Researcher: The target is the photosystem II reaction center Psb28 protein from Synechococcus sp.

Target sequence: MASIEFSPGIQEVPTQVRVLKSKTGNRGSAIFRFEDLKSDTQNILGMRMIDEEGELTTRNIRAKFLNGEFKALEVTYDMETEAEWDRFLRFMERFSAANQMGMA

Starting antibody Fv: VH: QVQLVQSGAEVKKPGASVKVSCKAFGYTFTDYYIHWVRQAPGQGLEWVGWINLEDGGTNYAQKFQGRVTMTRDTSISTAYMELSRLRSDDTAVYYCARQPYNRNYIDIWGQGTMVTVSS VL: DIQMTQSPSSVSASVGDRVTIACRASESVLIALNWYQQRPGKAPQLLIYAVVNLHSGVPSRFSGSGSGTDFTLTINSLQPEDFATYYCQQSFIDPWTFGGGTKLEIK

Backbone model:
């Protein structure tokens, strides 16, 4: 089934997903925010989005802190073509259906 | 406590510009986006754009691109929307509205600013 | 842009009735769908976020359902204070877009 993993076998659900798509080009960005991670943050090298078509990956990951306390992991997935956009949307539809996305 | 207070009503001629202010109270200003949403008399809500209060980045609806500028002054917790080359169909109540940076919703709206454009 | 279509555009109902308002998105917005209530002469207020979640202070007679492109706001046992216009709004893809509104009149 569709899943998101930072560590193999540990499924994560983002607290927020938003998408920006350029009107004048094929570029878009998806920004995921995870506030309640199951994975150990010290061992995160990338994010895998896994479904029946394979994997989408990104290494654009930033930890957010407030007053020295971990607040969130922010992950950006960039898309440059219509094909990448369509593939991402198919993943998101499957993921949302499988997980009833934990949007707060 | 937590509130957004907007500047007062404006009456403008076609071709002029208007700048509406939105001052935040009772929360950390830069942890939010400010959206601007307008409502023509008797009509629904129309999104104008947002400003990221942390870095000043903006995104405008295509309809307003080139006529709208959104800014903020973090030292006084105030966001601004300036709309230029006004037309009569820009007559509307203009709302500022905040979005927590980590949520996909607007939780607080300003009281609205009526902008009337009359020839 | 994602177009949001609400139906009906207006409805009249009696206190105590159950009312259902539909919202359809032109493309999937997953569960990034919010509902706002606007009383006459007032700014909108957040009612429901992420399809099902009641905002703080919102009575339990309000509920939401749906996913993807088809969403519903339900008001059980209407009260006089529920006289307002209701807007759905998608927050998945910029620009954020609103439905055309549903005006609820209580008779």
């Amino acid at each position: 089934m569709a899943s998101i993993e930072f560590s193999p076998g540990i499924q994560e659900v983002p607290t927020q997903v938003r998408v920006l798509k350029s009107k004048t080009g094929n570029r878009g960005s998806a920004i995921f925010r995870f506030e309640d991670l199951k994975s150990d943050t010290q061992n995160i090298l990338g994010m895998r989005m896994i479904d029946e078509e394979g994997e989408l990956t990104t290494r654009n990951i930033r930890a957010k802190f407030l007053n020295g306390e971990f607040k969130a992991l922010e992950v950006t997935y960039d898309m440059e073509t219509e094909a990448e956009w369509d593939r991402f949307l198919r993943f998101m539809e499957r993921f949302s259906a499988a997980n009833q996305m934990g949007m707060a | 406590q937590v509130q957004l207070v907007q500047s007062g009503a404006e009456v403008k001629k076609p071709g002029a510009s208007v700048k509406v202010s939105c001052k935040a109270f009772g929360y950390t200003f830069t942890d939010y986006y400010i959206h601007w949403v307008r409502q023509a008399p008797g009509q629904g809500l129309e999104w104008v754009g947002w400003i990221n209060l942390e870095d000043g980045g903006t995104n405008y609806a295509q309809k307003f691109q080139g006529r709208v500028t959104m800014t903020r002054d973090t030292s006084i917790s105030t966001a601004y929307m300036e709309l230029s080359r006004l037309r009569s169909d820009d007559t509307a109540v203009y709302y500022c509205a905040r979005q927590p940076y980590n949520r996909n919703y607007i939780d607080i709206w300003g009281q609205g600013t009526m902008v009337t454009v009359s020839s | 842009d994602i177009q949001m279509t609400q139906s009906p555009s207006s409805v009249s109902a009696s206190v105590g009735d159950r009312v259902t308002i539909a919202c359809r998105a032109s493309e999937s917005v997953l569960i990034a769908l919010n509902w706002y209530q606007q009383r006459p002469g007032k700014a909108p207020q957040l009612l429901i976020y992420a399809v099902v979640n009641l905002h703080s202070g919102v009575p339990s007679r309000f509920s939401g359902s749906g996913s993807g492109t088809d969403f519903t706001l339900t008001i059980n046992s209407l009260q006089p204070e529920d006289f307002a216009t209701y807007y759905c709004q998608q927050s998945f893809i910029d620009p954020w877009t609103f439905g055309g509104g549903t005006k609820l009149e209580i008779k």

Modeller: Every structure and outcome here comes from comparing computer-predicted interfaces, and none is measured.

Researcher: Numbering sequentially along each chain, what do heavy-chain N102D and light-chain L30I do together?

Modeller: Asn102 in CDR-H3 hydrogen-bonds to target Glu35, while Leu30 in CDR-L1 lies against the target's helical Met92, Glu93 and Ser96. The pair is computed to be unfavorable. No reliable pose emerges, and neither mutation can be singled out.

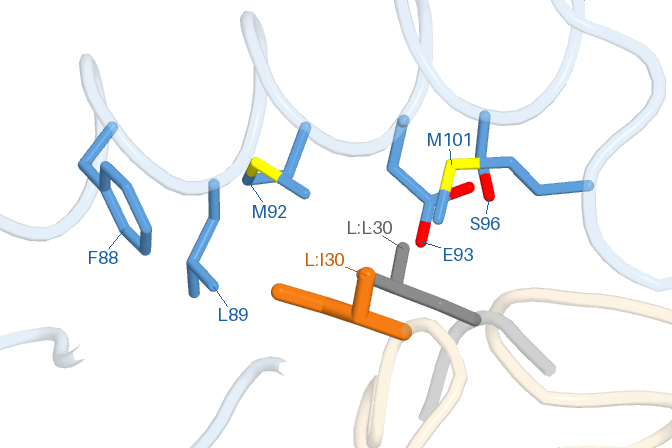
Light-chain L30I near target Met92, Glu93 and Ser96, with the old side chain gray, the new orange and target residues blue. In every panel, a dashed line is a polar contact in that particular model; the text goes by what most predictions agree on, which may be fewer bonds.

Researcher: What about light-chain Y49F?

Modeller: This framework tyrosine touches target Ala104. Predicted binding is essentially unchanged, so the start remains the incumbent. Phenylalanine keeps the contact, suggesting the hydroxyl matters little, though light-chain Asp1 loses its salt bridge to target Lys23.

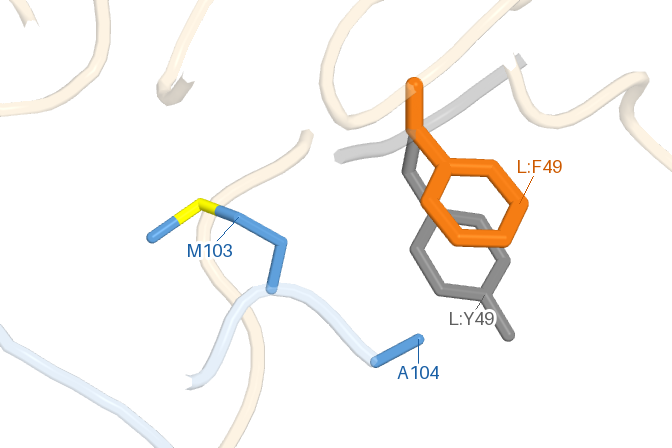
Light-chain Y49F beside target Met103 and Ala104.

Researcher: And heavy-chain Y101L, in CDR-H3?

Modeller: The tyrosine rests against target Arg33. Leucine is predicted to improve binding greatly, and this candidate becomes the incumbent. The Arg33 contact stays, and salt bridges form from heavy-chain Asp31 to target Lys71 and from heavy-chain Glu54 to target Arg33 and Lys64. Backbone hydrogen bonds to target Gln16 and Val19 disappear, but the smaller side chain may let those charges approach.

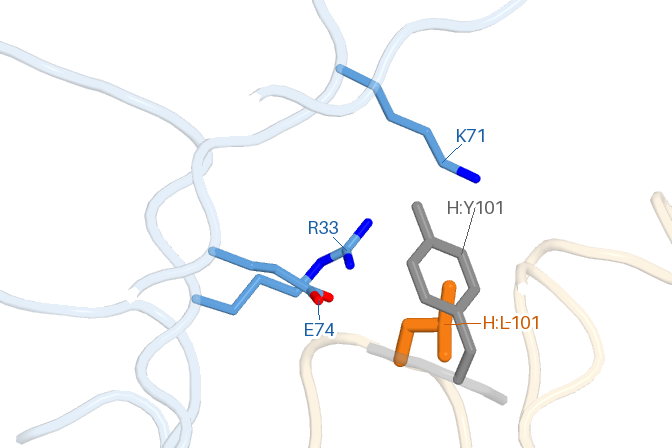
Heavy-chain Y101L with target Arg33, Lys71 and Glu74.

Researcher: How does heavy-chain N104L fare?

Modeller: This CDR-H3 asparagine hydrogen-bonds to target Gln16 and the Val17 backbone. The calculation disfavors the mutation. Leucine touches target Gln16 and Met103, but its side chain cannot hydrogen-bond, which probably explains the cost.

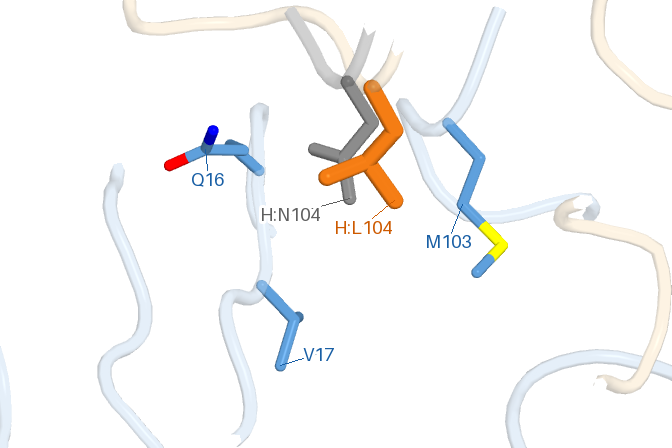
Heavy-chain N104L among target Gln16, Val17 and Met103.

Researcher: What does heavy-chain L101T do?

Modeller: It replaces the leucine lying against target Arg33, and is predicted to impair binding. Threonine trades that contact for a backbone hydrogen bond to target Gln16, and heavy-chain Glu54 loses its bridges to target Arg33 and Lys71. Threonine may be too short to support that arrangement.

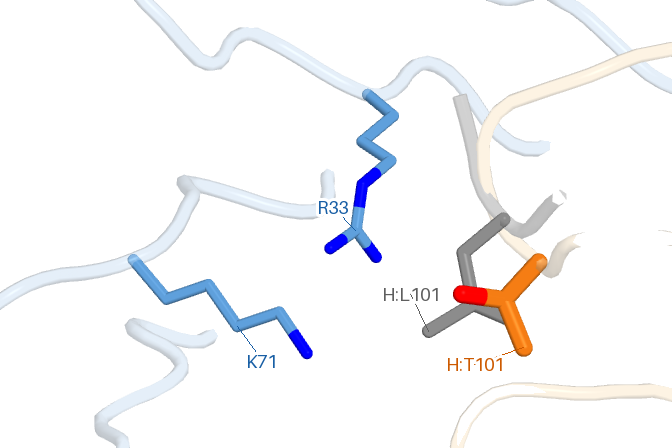
Heavy-chain L101T near target Arg33 and Lys71.

Researcher: Suppose heavy-chain D55T accompanies light-chain A32Y?

Modeller: Asp55 in CDR-H2 pairs with target Lys64, close to the like-charged Glu74, and Ala32 in CDR-L1 touches target Met103. This candidate is computed to be unfavorable. The threonine makes no lasting contact, the tyrosine reaches target Met101, and heavy-chain Glu54 parts from target Arg33 and Lys71. Lost charge pairing may be responsible, through either mutation.

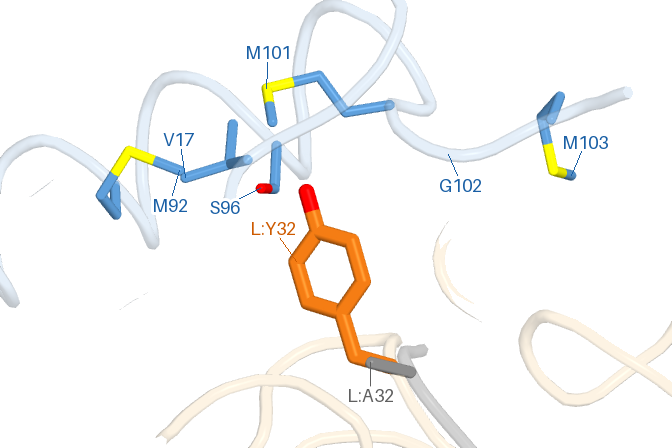
Light-chain A32Y with target Val17, Met101 and Met103.

Researcher: And light-chain D94K, in CDR-L3?

Modeller: The aspartate forms a salt bridge with target Arg18, shares a backbone hydrogen bond with target Val19 and touches target Leu20. Lysine is strongly disfavored by the calculation. The antibody docks differently and the lysine finds no stable partner, plausibly because Arg18 repels it.

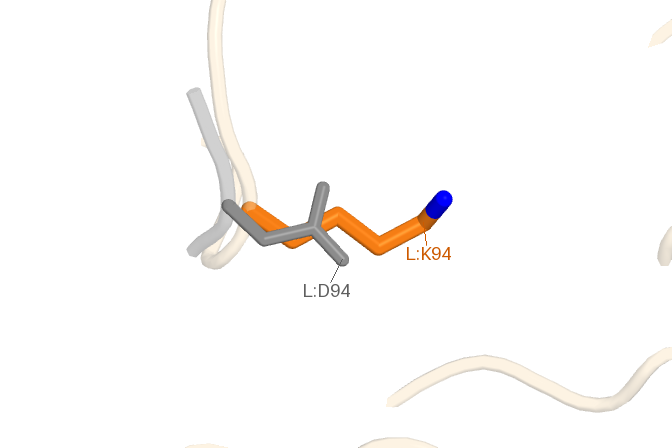
Light-chain D94K, with the old binder overlaid on the new pose and no target residue near enough to draw.

Researcher: How about heavy-chain L101F?

Modeller: The incumbent's leucine contacts target Arg33. Phenylalanine is predicted to impair binding severely. Like threonine, it exchanges that contact for a backbone hydrogen bond to target Gln16, and the same heavy-chain Glu54 bridges break. A medium-sized aliphatic side chain seems to fit best.

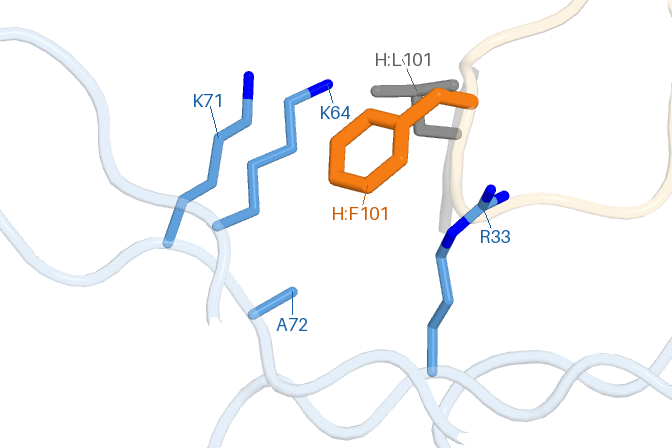
Heavy-chain L101F beside target Arg33, Lys64 and Lys71.

Researcher: What happens with heavy-chain N104V?

Modeller: It removes the amide that bonds to target Gln16 and Val17, and is computed to be highly unfavorable. The pose is too uncertain to interpret, though losing those hydrogen bonds is a plausible cause.

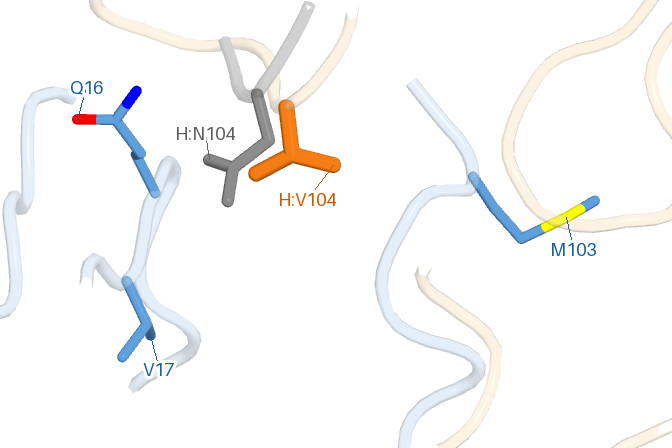
Heavy-chain N104V near target Gln16, Val17 and Met103.

Researcher: And heavy-chain H35E with N59I?

Modeller: His35 in CDR-H1 only grazes target Arg18, as Asn59 in CDR-H2 does target Leu20. The calculation strongly disfavors the pair. No dependable pose results, and such faint contacts do not explain the loss.

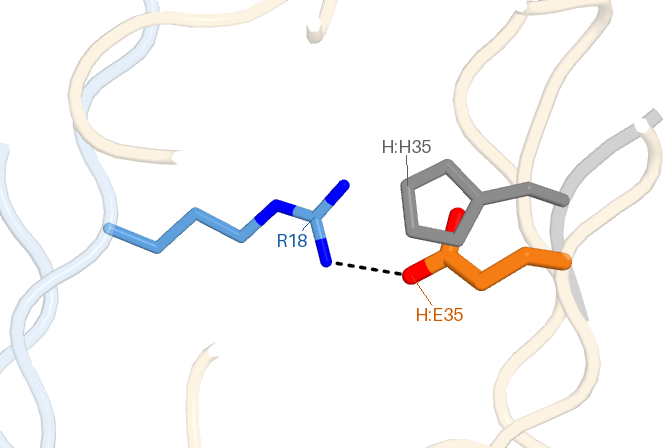
Heavy-chain H35E beside target Arg18.

Researcher: What of light-chain I31N plus F92Y?

Modeller: Ile31 in CDR-L1 brushes target Gln100, and Phe92 in CDR-L3 sits against target Leu89 and Met92. The combination is computed to be favorable and becomes the incumbent. The asparagine skims target Met103, while the tyrosine keeps the helix contacts and adds target Val19 and Met103. Broader packing may outweigh a lost bridge between heavy-chain Glu54 and target Lys64, although neither mutation is assessed alone.

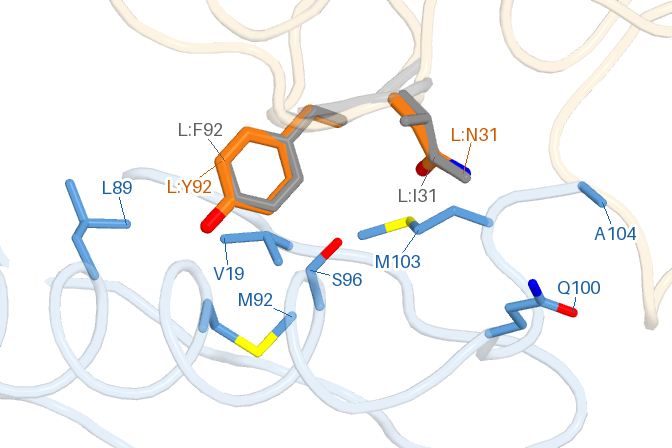
Light-chain F92Y and I31N with target Val19, Leu89, Met92, Gln100 and Met103.

Researcher: How does light-chain A32F compare?

Modeller: The alanine touches target Met103. Phenylalanine is predicted to improve binding and is carried forward. Its ring meets target Val17 and Met101, probably filling hydrophobic space. Meanwhile heavy-chain Asp55 lets go of target Lys64, and heavy-chain Asn104 of target Gln16.

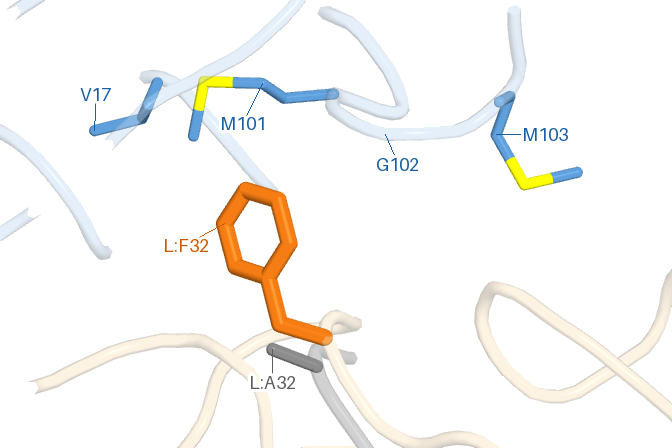
Light-chain A32F among target Val17, Met101 and Met103.

Researcher: And heavy-chain D55E with light-chain F32S?

Modeller: The aspartate sits near target Glu74, and the phenylalanine covers target Val17 and Met101. This candidate is heavily disfavored by the calculation. Glutamate bridges to target Lys64 but stays near Glu74, serine holds no consistent contact, and heavy-chain Glu54 loses its salt bridges. Removing the ring may contribute, but the effects cannot be separated.

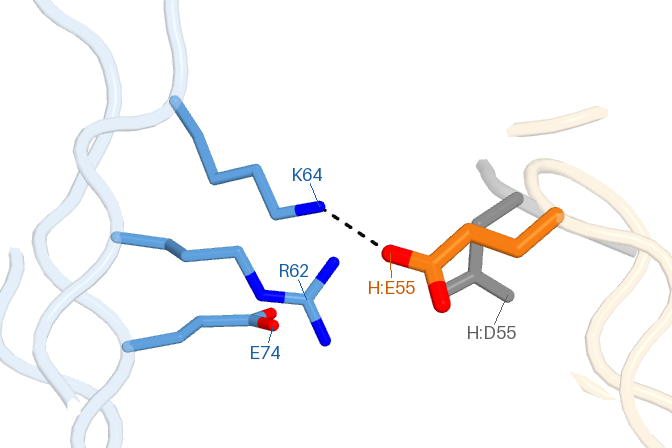
Heavy-chain D55E near target Arg62, Lys64 and Glu74.

Researcher: What does heavy-chain N102D do alone?

Modeller: The asparagine hydrogen-bonds to target Glu35. The mutation is computed to be roughly neutral, so the incumbent stands. Aspartate still touches Glu35, with a like charge in place of the hydrogen bond, so that bond seems dispensable. This casts suspicion on light-chain L30I in the earlier pair, though the background differs.

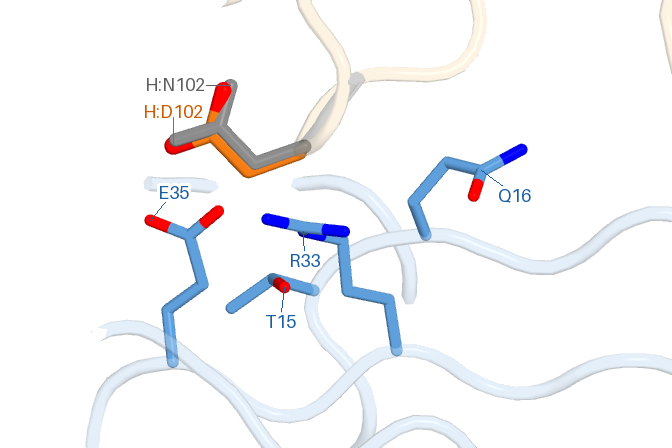
Heavy-chain N102D with target Thr15, Gln16, Arg33 and Glu35.

Researcher: What about heavy-chain Q99H?

Modeller: This CDR-H3 glutamine hydrogen-bonds to target Arg18. Histidine is predicted to impair binding sharply. It leans on Arg18 and bonds to target Gln16 instead, while heavy-chain Tyr33 loses its hold on Arg18. The ring likely disturbs the network around that arginine.

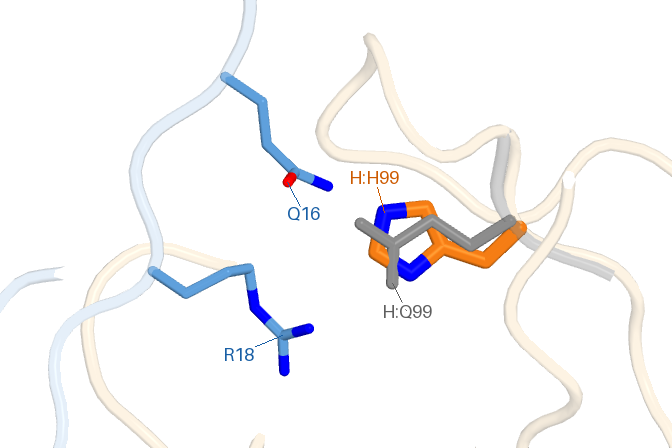
Heavy-chain Q99H beside target Gln16 and Arg18.

Researcher: And light-chain Y92G?

Modeller: The tyrosine spans target Val19, Leu89 and Met92. Glycine is computed to be very unfavorable. It scarcely reaches Val19, and light-chain Ile93 loses contact with target Trp85, probably leaving this hydrophobic patch poorly covered.

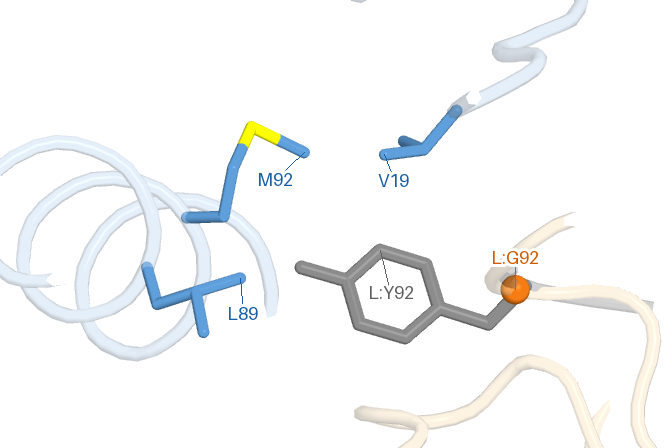
Light-chain Y92G with target Val19, Leu89 and Met92.

Researcher: How do heavy-chain N104F and light-chain W96P fare together?

Modeller: The asparagine bonds to the backbone of target Val17, and Trp96 in CDR-L3 lies against target Arg18. The calculation disfavors them by a wide margin. Phenylalanine touches target Gln16, Val17 and Gly102 without that bond, and proline has no persistent contact. Either loss could matter.

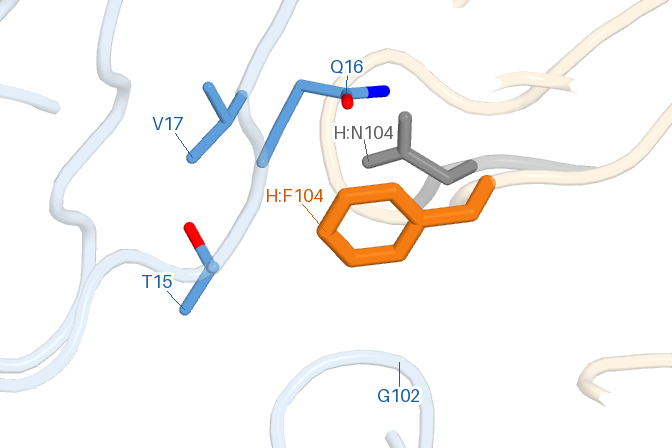
Heavy-chain N104F among target Gln16, Val17 and Gly102.

Researcher: And light-chain W96E?

Modeller: It replaces the tryptophan resting on target Arg18. Predicted binding stays about level, and the incumbent is kept. Glutamate forms a salt bridge with Arg18, and heavy-chain Asp55 again pairs with target Lys64, so charge attraction may offset the lost packing.

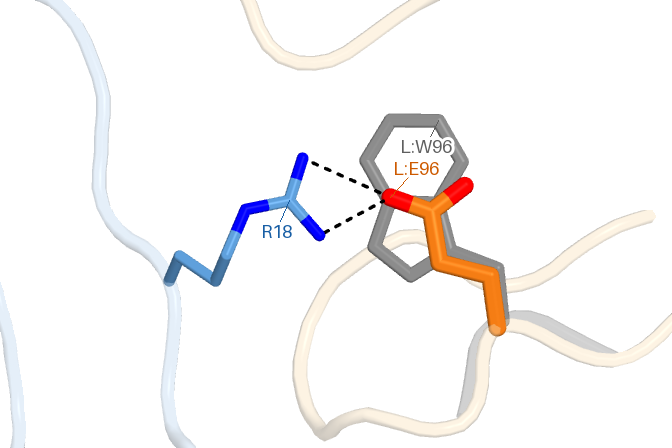
Light-chain W96E beside target Arg18.

Researcher: Which candidate is best overall?

Modeller: The one carrying heavy-chain Y101L and light-chain I31N, A32F and F92Y, which is predicted to bind far better than the start.

Its sequence: VH: QVQLVQSGAEVKKPGASVKVSCKAFGYTFTDYYIHWVRQAPGQGLEWVGWINLEDGGTNYAQKFQGRVTMTRDTSISTAYMELSRLRSDDTAVYYCARQPLNRNYIDIWGQGTMVTVSS VL: DIQMTQSPSSVSASVGDRVTIACRASESVLNFLNWYQQRPGKAPQLLIYAVVNLHSGVPSRFSGSGSGTDFTLTINSLQPEDFATYYCQQSYIDPWTFGGGTKLEIK

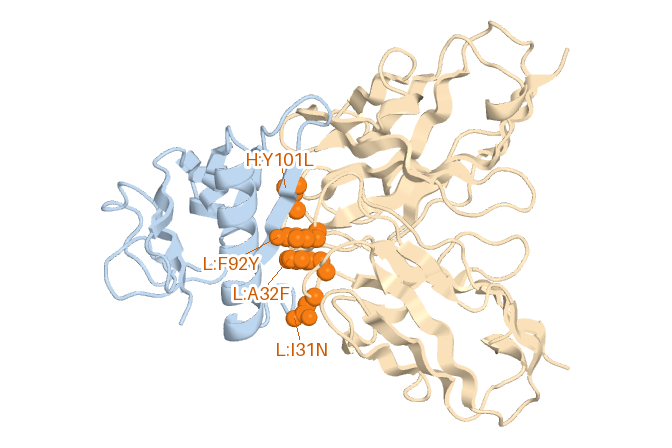
The final complex, with the target pale blue, the binder pale orange and side chains that differ from the start as orange spheres.

Researcher: What does this target want from a binder?

Modeller: The predictions favor surrounding target Arg18 with an acid at light-chain 94, hydrogen bonds from heavy-chain Tyr33 and Gln99, and tryptophan or glutamate at light-chain 96. They favor aromatic rings on the hydrophobic surface: light-chain Tyr92 over target Val19, Leu89 and Met92, and light-chain Phe32 over target Val17 and Met101. On the heavy chain, they prefer Leu101 against target Arg33, acids at 31 and 54 facing the target's basic residues, and Asn104 bonded to the backbone of target Val17.

They disfavor lysine at light-chain 94 and glycine at light-chain 92, along with histidine at heavy-chain 99, aromatics or threonine at heavy-chain 101, and hydrophobic replacements at heavy-chain 104.